# Design review: a minibinder for Galdieria adenylyl-sulfate kinase

The target was adenylyl-sulfate kinase from Galdieria: MSDQRCLRYELLGQRGLTLWFTGLSASGKSTICYSLENKLLEERRLCYCLDGDVMRKGINSDLGYTNNDRTENIRRLGEIATILTDMGAITLVAAITPFQKDRSNIKRMHERKRLPFWEVFIDCPLAICEKRDPKSLYAKARNGEIQQFTGIDSPYETPEHPDITLHTANSTIEECVQFLLTKIHCFLSSSNEANYKKTEILNSFIHE

The starting minibinder was: MKKEKSKKEIISQLKFFVDEDPEEEVENKIFDGLYWLNYLLKKKLINSKSFKFYKKEFREILKEGRRRRRRRRR

All structures and effects on binding described here were computed by prediction, and none was measured in a laboratory.

## Aromatic and neighboring positions on the binder's helices

Design 1 changed the binder's tryptophan 36 to glutamine in helix 2 and arginine 59 to lysine in helix 3. The predicted outcome was a loss of binding relative to the starting design, which remained the current lead. One swap removed a large ring and the other kept a positive charge, but neither binder could be placed reliably on the target, so no contact explained the loss.

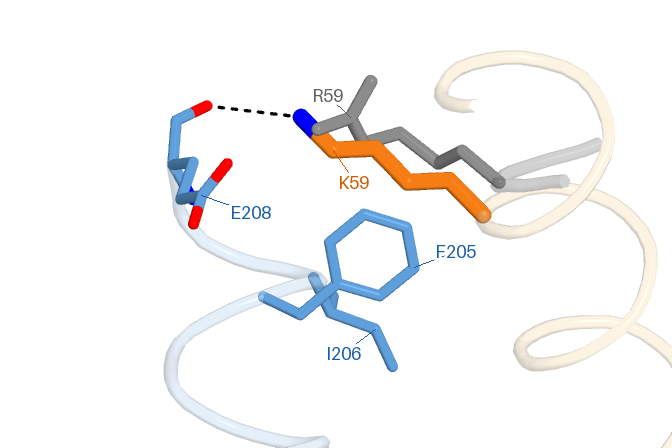
Arginine 59 to lysine, with the old side chain gray, the new one orange, and target Phe205, Ile206 and Glu208 blue. Throughout, dashed lines are the polar contacts of just the one model drawn; a bond that most other predictions lack is treated as absent in the text.

Design 2 changed phenylalanine 17 to leucine in helix 1 and isoleucine 30 to tyrosine in helix 2. Relative to the current lead, the pair seemed to disfavor the modelled complex. One helix lost a ring and the other gained one, but the binder's position stayed uncertain and the cause was unclear.

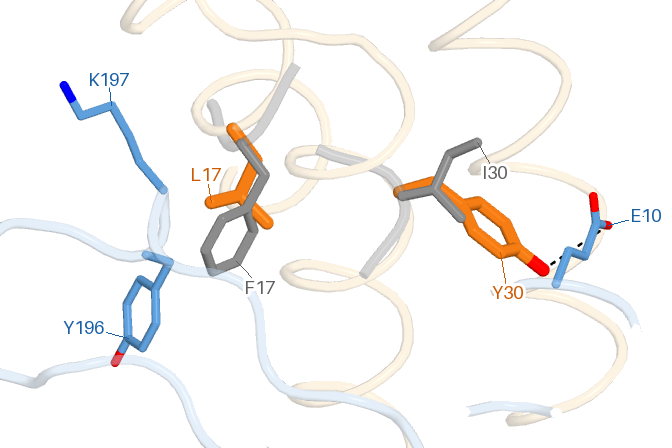
Isoleucine 30 to tyrosine and phenylalanine 17 to leucine, with target Glu10, Tyr196 and Lys197.

Design 3 changed glutamine 13 to glutamate in helix 1 and phenylalanine 31 to tryptophan in helix 2. Predicted binding after these swaps was weaker than the current lead's. They added a negative charge and a bulkier ring, with no dependable structure to show which mattered.

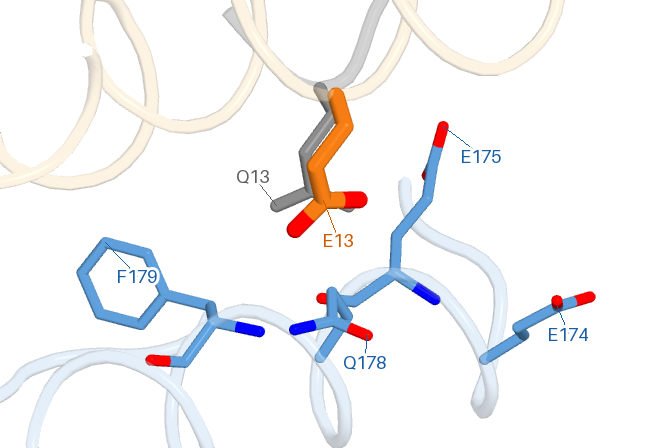
Glutamine 13 to glutamate, with target Glu174, Glu175, Gln178 and Phe179.

Design 4 changed phenylalanine 31 to serine and leucine 34 to glutamine, both in helix 2. By prediction, this likely made a looser binder than the current lead. The polar replacements offered less hydrophobic surface to bury, a possible cause that could not be checked without a settled binding position.

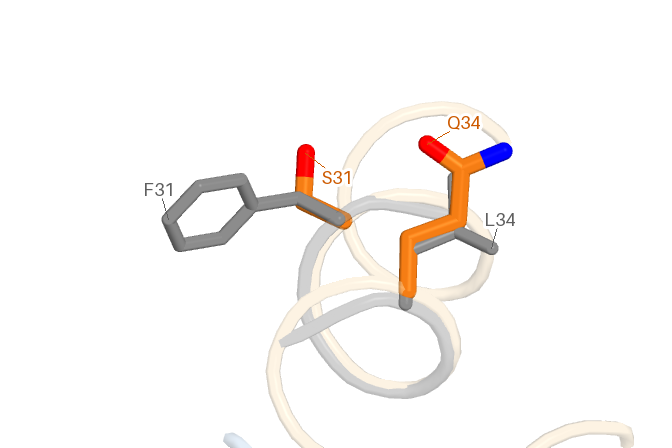
Phenylalanine 31 to serine and leucine 34 to glutamine, with no target residue near enough to draw.

Design 5 changed tyrosine 35 to threonine and tryptophan 36 to tyrosine in helix 2. In the computational screen, the pair was predicted to strengthen binding greatly over the current lead. The binder now took a well-defined position, with its Thr35 against target Thr182 and Cys186 and its Tyr36 against target Gln178. Both side chains were smaller than before, which may have let helix 2 settle along that target helix. Neither swap was tested alone, and both were carried forward in the new lead.

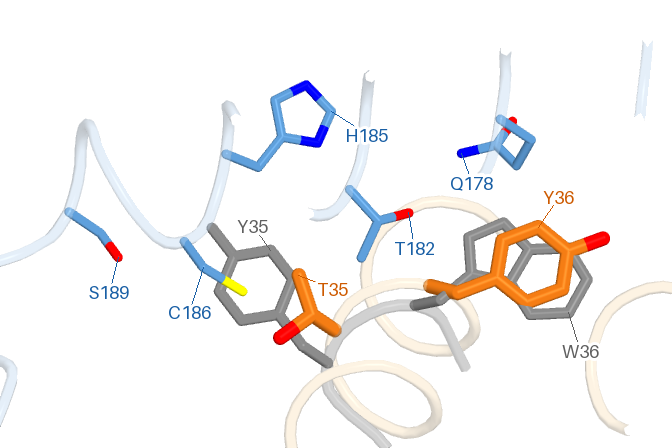
Tyrosine 35 to threonine and tryptophan 36 to tyrosine, with target Gln178, Thr182, His185 and Cys186.

## The target surfaces around Glu175, His185 and Phe205

Design 6 changed glutamate 27 to glutamine and tyrosine 39 to phenylalanine in helix 2. Owing to these swaps, the predicted complex weakened sharply. In the current lead, binder Glu27 only grazed target Leu202, and binder Tyr39 rested on target His185. The variant had no reliable placement. Those contacts did not readily explain why removing a charge and a hydroxyl cost so much.

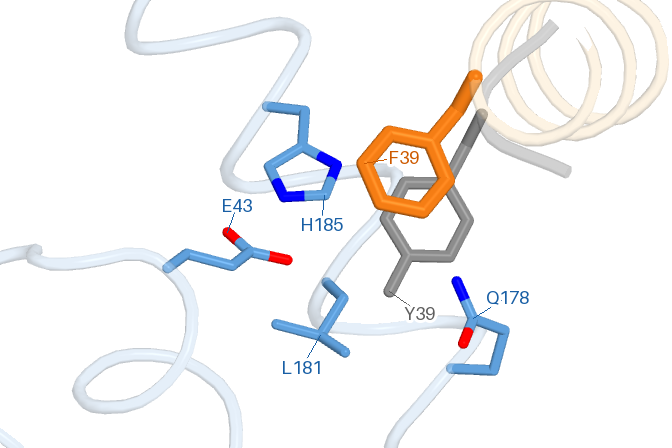
Tyrosine 39 to phenylalanine, with target Glu43, Gln178, Leu181 and His185.

Design 7 changed glutamine 13 to aspartate in helix 1 and tyrosine 36 to phenylalanine in helix 2. The computed outcome was a large loss of binding against the current lead, and the docking became uncertain. Binder Gln13 had hydrogen-bonded to the backbone of target Glu175 and lain against target Glu175 and Gln178, while binder Tyr36 also touched Gln178. A short, negative aspartate plausibly suited this acidic neighborhood poorly, though the lost tyrosine hydroxyl could have contributed.

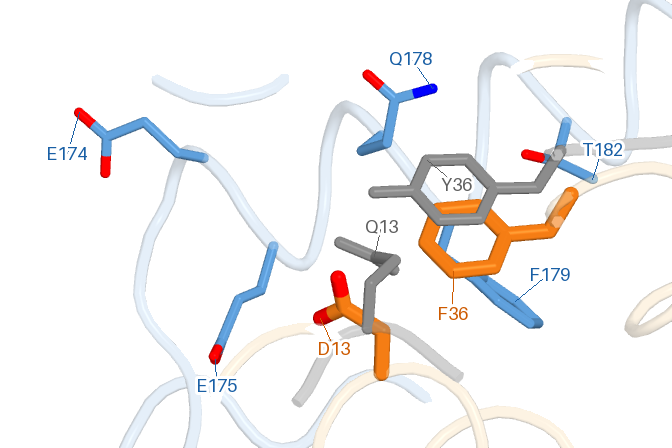
Glutamine 13 to aspartate and tyrosine 36 to phenylalanine, with target Glu174, Glu175, Gln178 and Thr182.

Design 8 changed phenylalanine 17 to glutamine in helix 1 and isoleucine 30 to phenylalanine in helix 2. Relative to the current lead, this seemed to strongly disfavor the modelled complex, leaving no clear arrangement. Binder Phe17 had covered target Phe179 and Thr182, and binder Ile30 had fitted against target Leu202 and Phe205. A polar amide was probably a poor substitute for the ring at 17, while a ring at 30 may have been too bulky.

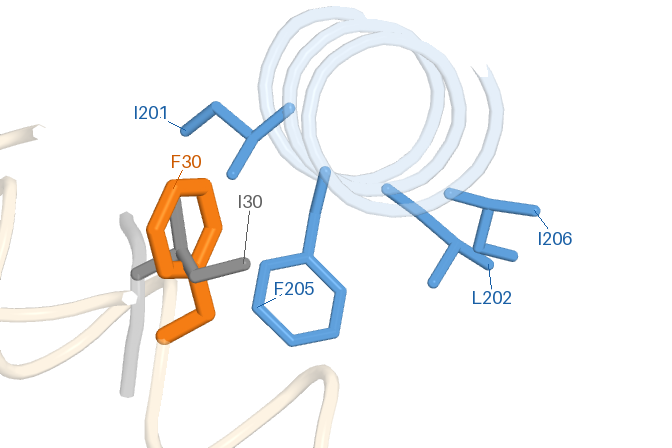
Isoleucine 30 to phenylalanine, with target Ile201, Leu202, Phe205 and Ile206.

Design 9 changed serine 12 to arginine in helix 1 and leucine 34 to aspartate in helix 2. Predicted binding afterward was far weaker than the current lead's, with no trustworthy placement. Binder Ser12 had hydrogen-bonded to target Glu175, and binder Leu34 had pressed against target Phe205. Arginine could in principle pair with glutamate, but its bulk, or the cost of burying aspartate against a nonpolar ring, may have outweighed that.

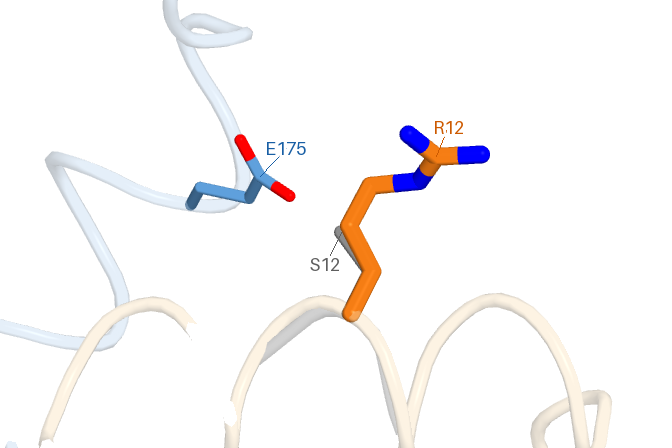
Serine 12 to arginine, with target Glu175.

Design 10 changed lysine 55 to arginine and arginine 59 to phenylalanine in helix 3. By prediction, this likely made a much looser binder than the current lead, and its position was unresolved. Both original residues had lain along target Phe205 and formed salt bridges with target Glu208, and binder Arg59 had also hydrogen-bonded to the Phe205 backbone. Phenylalanine could supply neither polar interaction, making it the likelier cause, though the swaps were not separated.

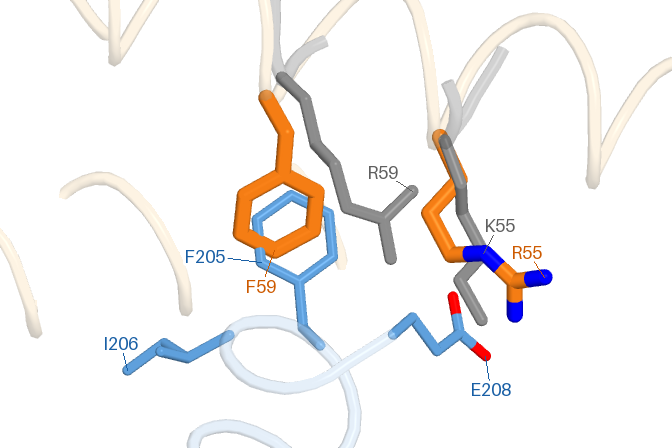
Arginine 59 to phenylalanine and lysine 55 to arginine, with target Phe205, Ile206 and Glu208.

Design 11 changed glutamine 13 to aspartate in helix 1 and phenylalanine 31 to valine in helix 2. In the screen, the pair was predicted to weaken binding greatly against the current lead, and no firm docking remained. Aspartate again threatened the contact with target Glu175. Binder Phe31 had reached target Cys186 and Lys198, a span that valine may have been too short to cover.

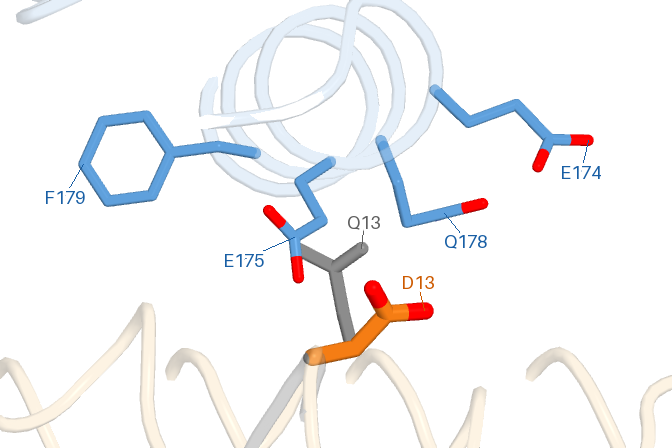
Glutamine 13 to aspartate, with target Glu174, Glu175, Gln178 and Phe179.

Design 12 changed glutamine 13 to aspartate and phenylalanine 16 to leucine in helix 1. Owing to the pair, the modelled complex weakened greatly and lost its defined geometry. In the current lead, binder Phe16 nestled among target Leu166, Ser171, Glu175, Cys176 and Phe179, a space that leucine probably filled less well. Aspartate 13 had now accompanied three large losses, which suggested a shared cause, although it always came with another swap.

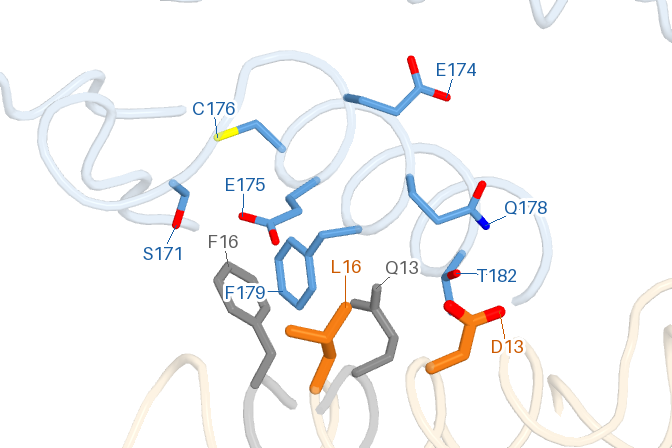
Phenylalanine 16 to leucine and glutamine 13 to aspartate, with target Ser171, Glu175, Cys176 and Phe179.

Design 13 changed serine 12 to glycine in helix 1 and lysine 55 to tyrosine in helix 3. The predicted outcome was a large loss of binding against the current lead, with the binder no longer reliably located. Glycine lacked serine's hydroxyl for bonding to target Glu175, and tyrosine lacked lysine's charge for pairing with target Glu208. Either could have mattered, as could glycine's tendency to loosen helices.

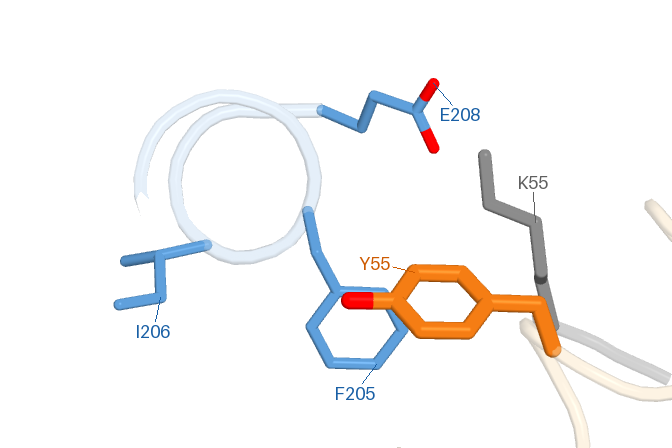
Lysine 55 to tyrosine, with target Phe205, Ile206 and Glu208.

Design 14 changed threonine 35 to asparagine in helix 2 and phenylalanine 58 to proline in helix 3. Relative to the current lead, the swaps seemed to strongly disfavor complex formation in the prediction, which gave no dependable docking. Binder Thr35 had met target Thr182 and Cys186, and binder Phe58 had met target Phe205. Proline removed a ring and probably distorted its helix, while asparagine lacked threonine's methyl group for packing.

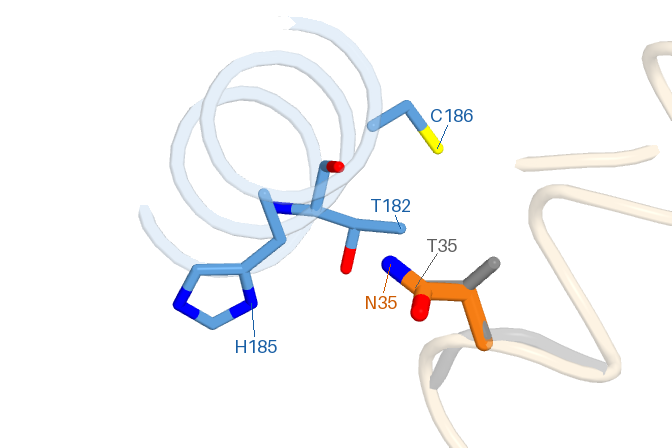
Threonine 35 to asparagine, with target Thr182, His185 and Cys186.

## The target's Phe179 patch and the charged rim

Design 15 changed glutamate 20 to valine in helix 1 and phenylalanine 31 to glutamate in helix 2. Predicted binding after these swaps was stronger than the current lead's. Binder Glu20 had touched target Leu166 and hydrogen-bonded to the backbone and side chain of target His167, whereas Val20 sat against target Phe179. Binder Glu31 kept the old ring's contacts with target Cys186 and Lys198 and added a salt bridge to that lysine, while binder Asn28 lost its hydrogen bond to it. The hydrophobic contact and charge pair together apparently outweighed the lost bonds. This design became the current lead.

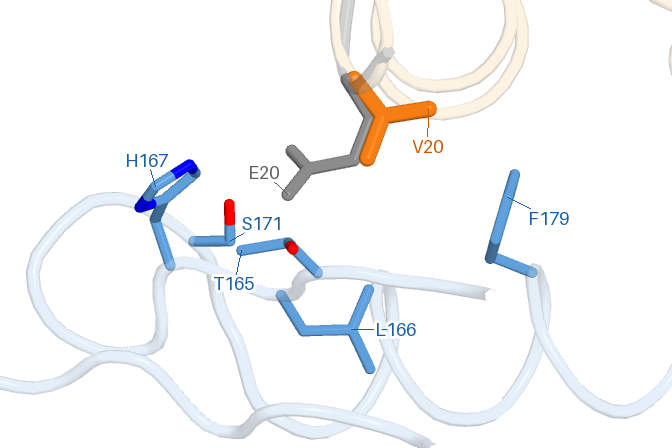
Glutamate 20 to valine, with target Leu166, His167 and Phe179.

Design 16 changed arginine 59 to lysine and leucine 62 to methionine in helix 3. By prediction, the binder was likely neither tighter nor looser than the current lead. Binder Lys59 still leaned on target Phe205 but lost arginine's hydrogen bond to that backbone, along with the packing and salt bridge at target Glu208. Binder Leu62 had touched Phe205, whereas Met62 made no lasting contact. These interactions may have been dispensable, but the contacts did not explain the even result, and the swaps were not kept.

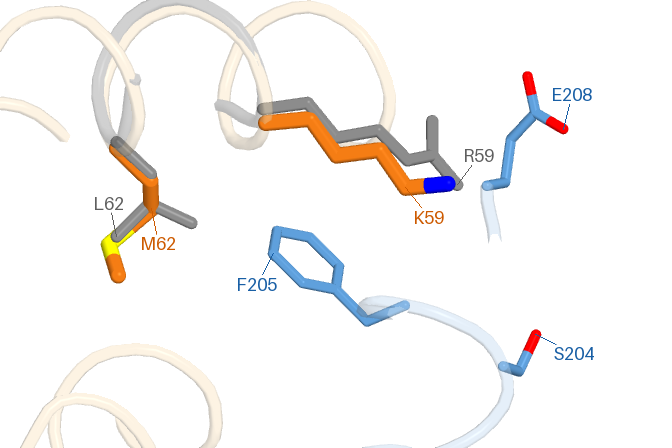
Arginine 59 to lysine and leucine 62 to methionine, with target Ser204, Phe205 and Glu208.

Design 17 changed glutamine 13 to methionine in helix 1 and aspartate 32 to valine in helix 2. In the screen, the pair was predicted to strengthen binding over the current lead. Binder Met13 stayed against target Glu175 and Gln178 without glutamine's backbone hydrogen bond. Binder Val32 traded aspartate's contact and salt bridge with target Lys183 for packing against target Phe179 and Thr182. Elsewhere, binder Phe16 lost touch with target Leu166, and binder Glu27 with target Leu202. Greater hydrophobic burial may have more than repaid these losses. Both swaps entered the new lead.

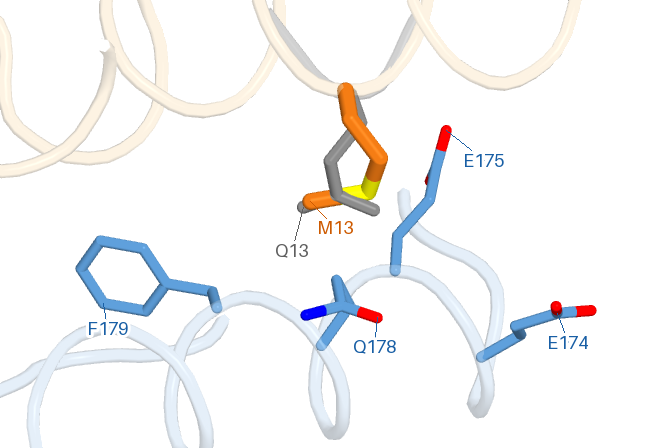
Glutamine 13 to methionine, with target Glu174, Glu175, Gln178 and Phe179.

Design 18 changed isoleucine 11 to leucine in helix 1 and serine 50 to glycine in helix 3. With these swaps, the predicted complex stayed about as strong as the current lead's. Neither position touched the target consistently, before or after. Elsewhere, binder Lys5 gained a salt bridge with target Glu174, binder Phe17 and Glu27 gained contacts with target Gln178 and Leu202 respectively, and binder Ser12 lost its hydrogen bond to target Glu175. These shifts brought no net benefit, and the swaps were not kept.

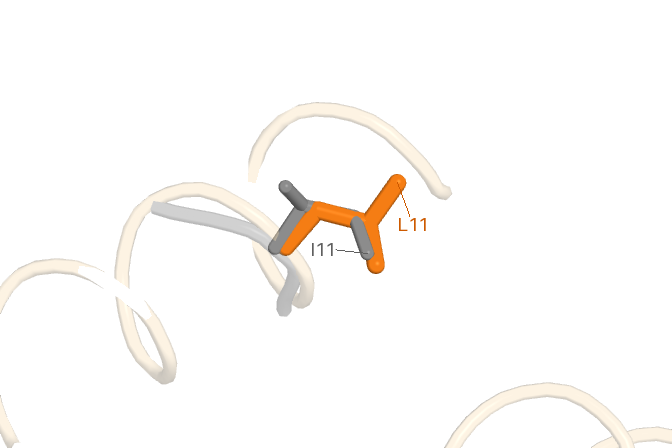
Isoleucine 11 to leucine, with no target residue near enough to draw.

## The interface as a whole

Design 17 was the best overall and was predicted to bind far better than the start. It carried Met13, Val20, Glu31, Val32, Thr35 and Tyr36, accumulated from designs 5, 15 and 17.

Its sequence was: MKKEKSKKEIISMLKFFVDVDPEEEVENKIEVGLTYLNYLLKKKLINSKSFKFYKKEFREILKEGRRRRRRRRR

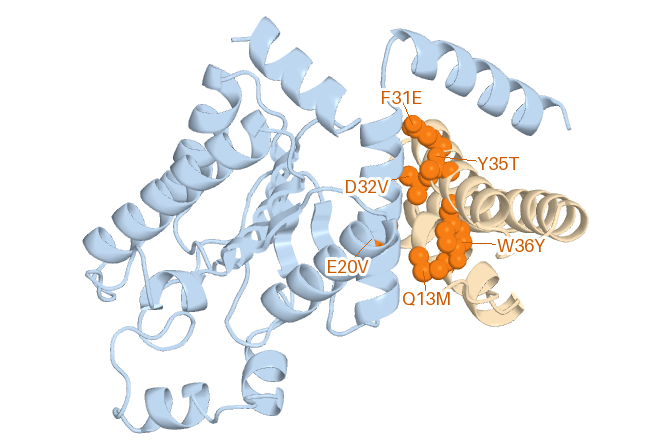
The whole final complex, with the target pale blue, the binder pale orange and side chains that differ from the start as orange spheres.

The predictions favored hydrophobic cover over two target patches. Binder Phe16, Phe17, Val20 and Val32 surrounded target Phe179, while binder Ile30, Leu34, Phe58 and Leu62 gathered around target Phe205. Along the target helix from Gln178 to Cys186, they favored a compact threonine at binder position 35 with tyrosines at 36 and 39. In the best design, binder Tyr39 hydrogen-bonded to target Glu43, a possible reason to keep its hydroxyl.

At the rim, the favored binder had a small hydrogen-bonding serine at 12, an uncharged methionine at 13, glutamate at 31 facing target Lys198, and long positive side chains at 55 and 59 near target Glu208. Lysine at 59 was tolerated in design 16. Binder Glu9 remained close to target Glu174, a possible repulsion that went untested.

The predictions disfavored designs with an acid at 13, a lost ring at 16 or 17, an aromatic at 30, a polar residue at 34, an aromatic replacing the charge at 55 or 59, or a helix breaker at 12 or 58. Because every swap came in a pair, each of these single-position preferences remained an inference.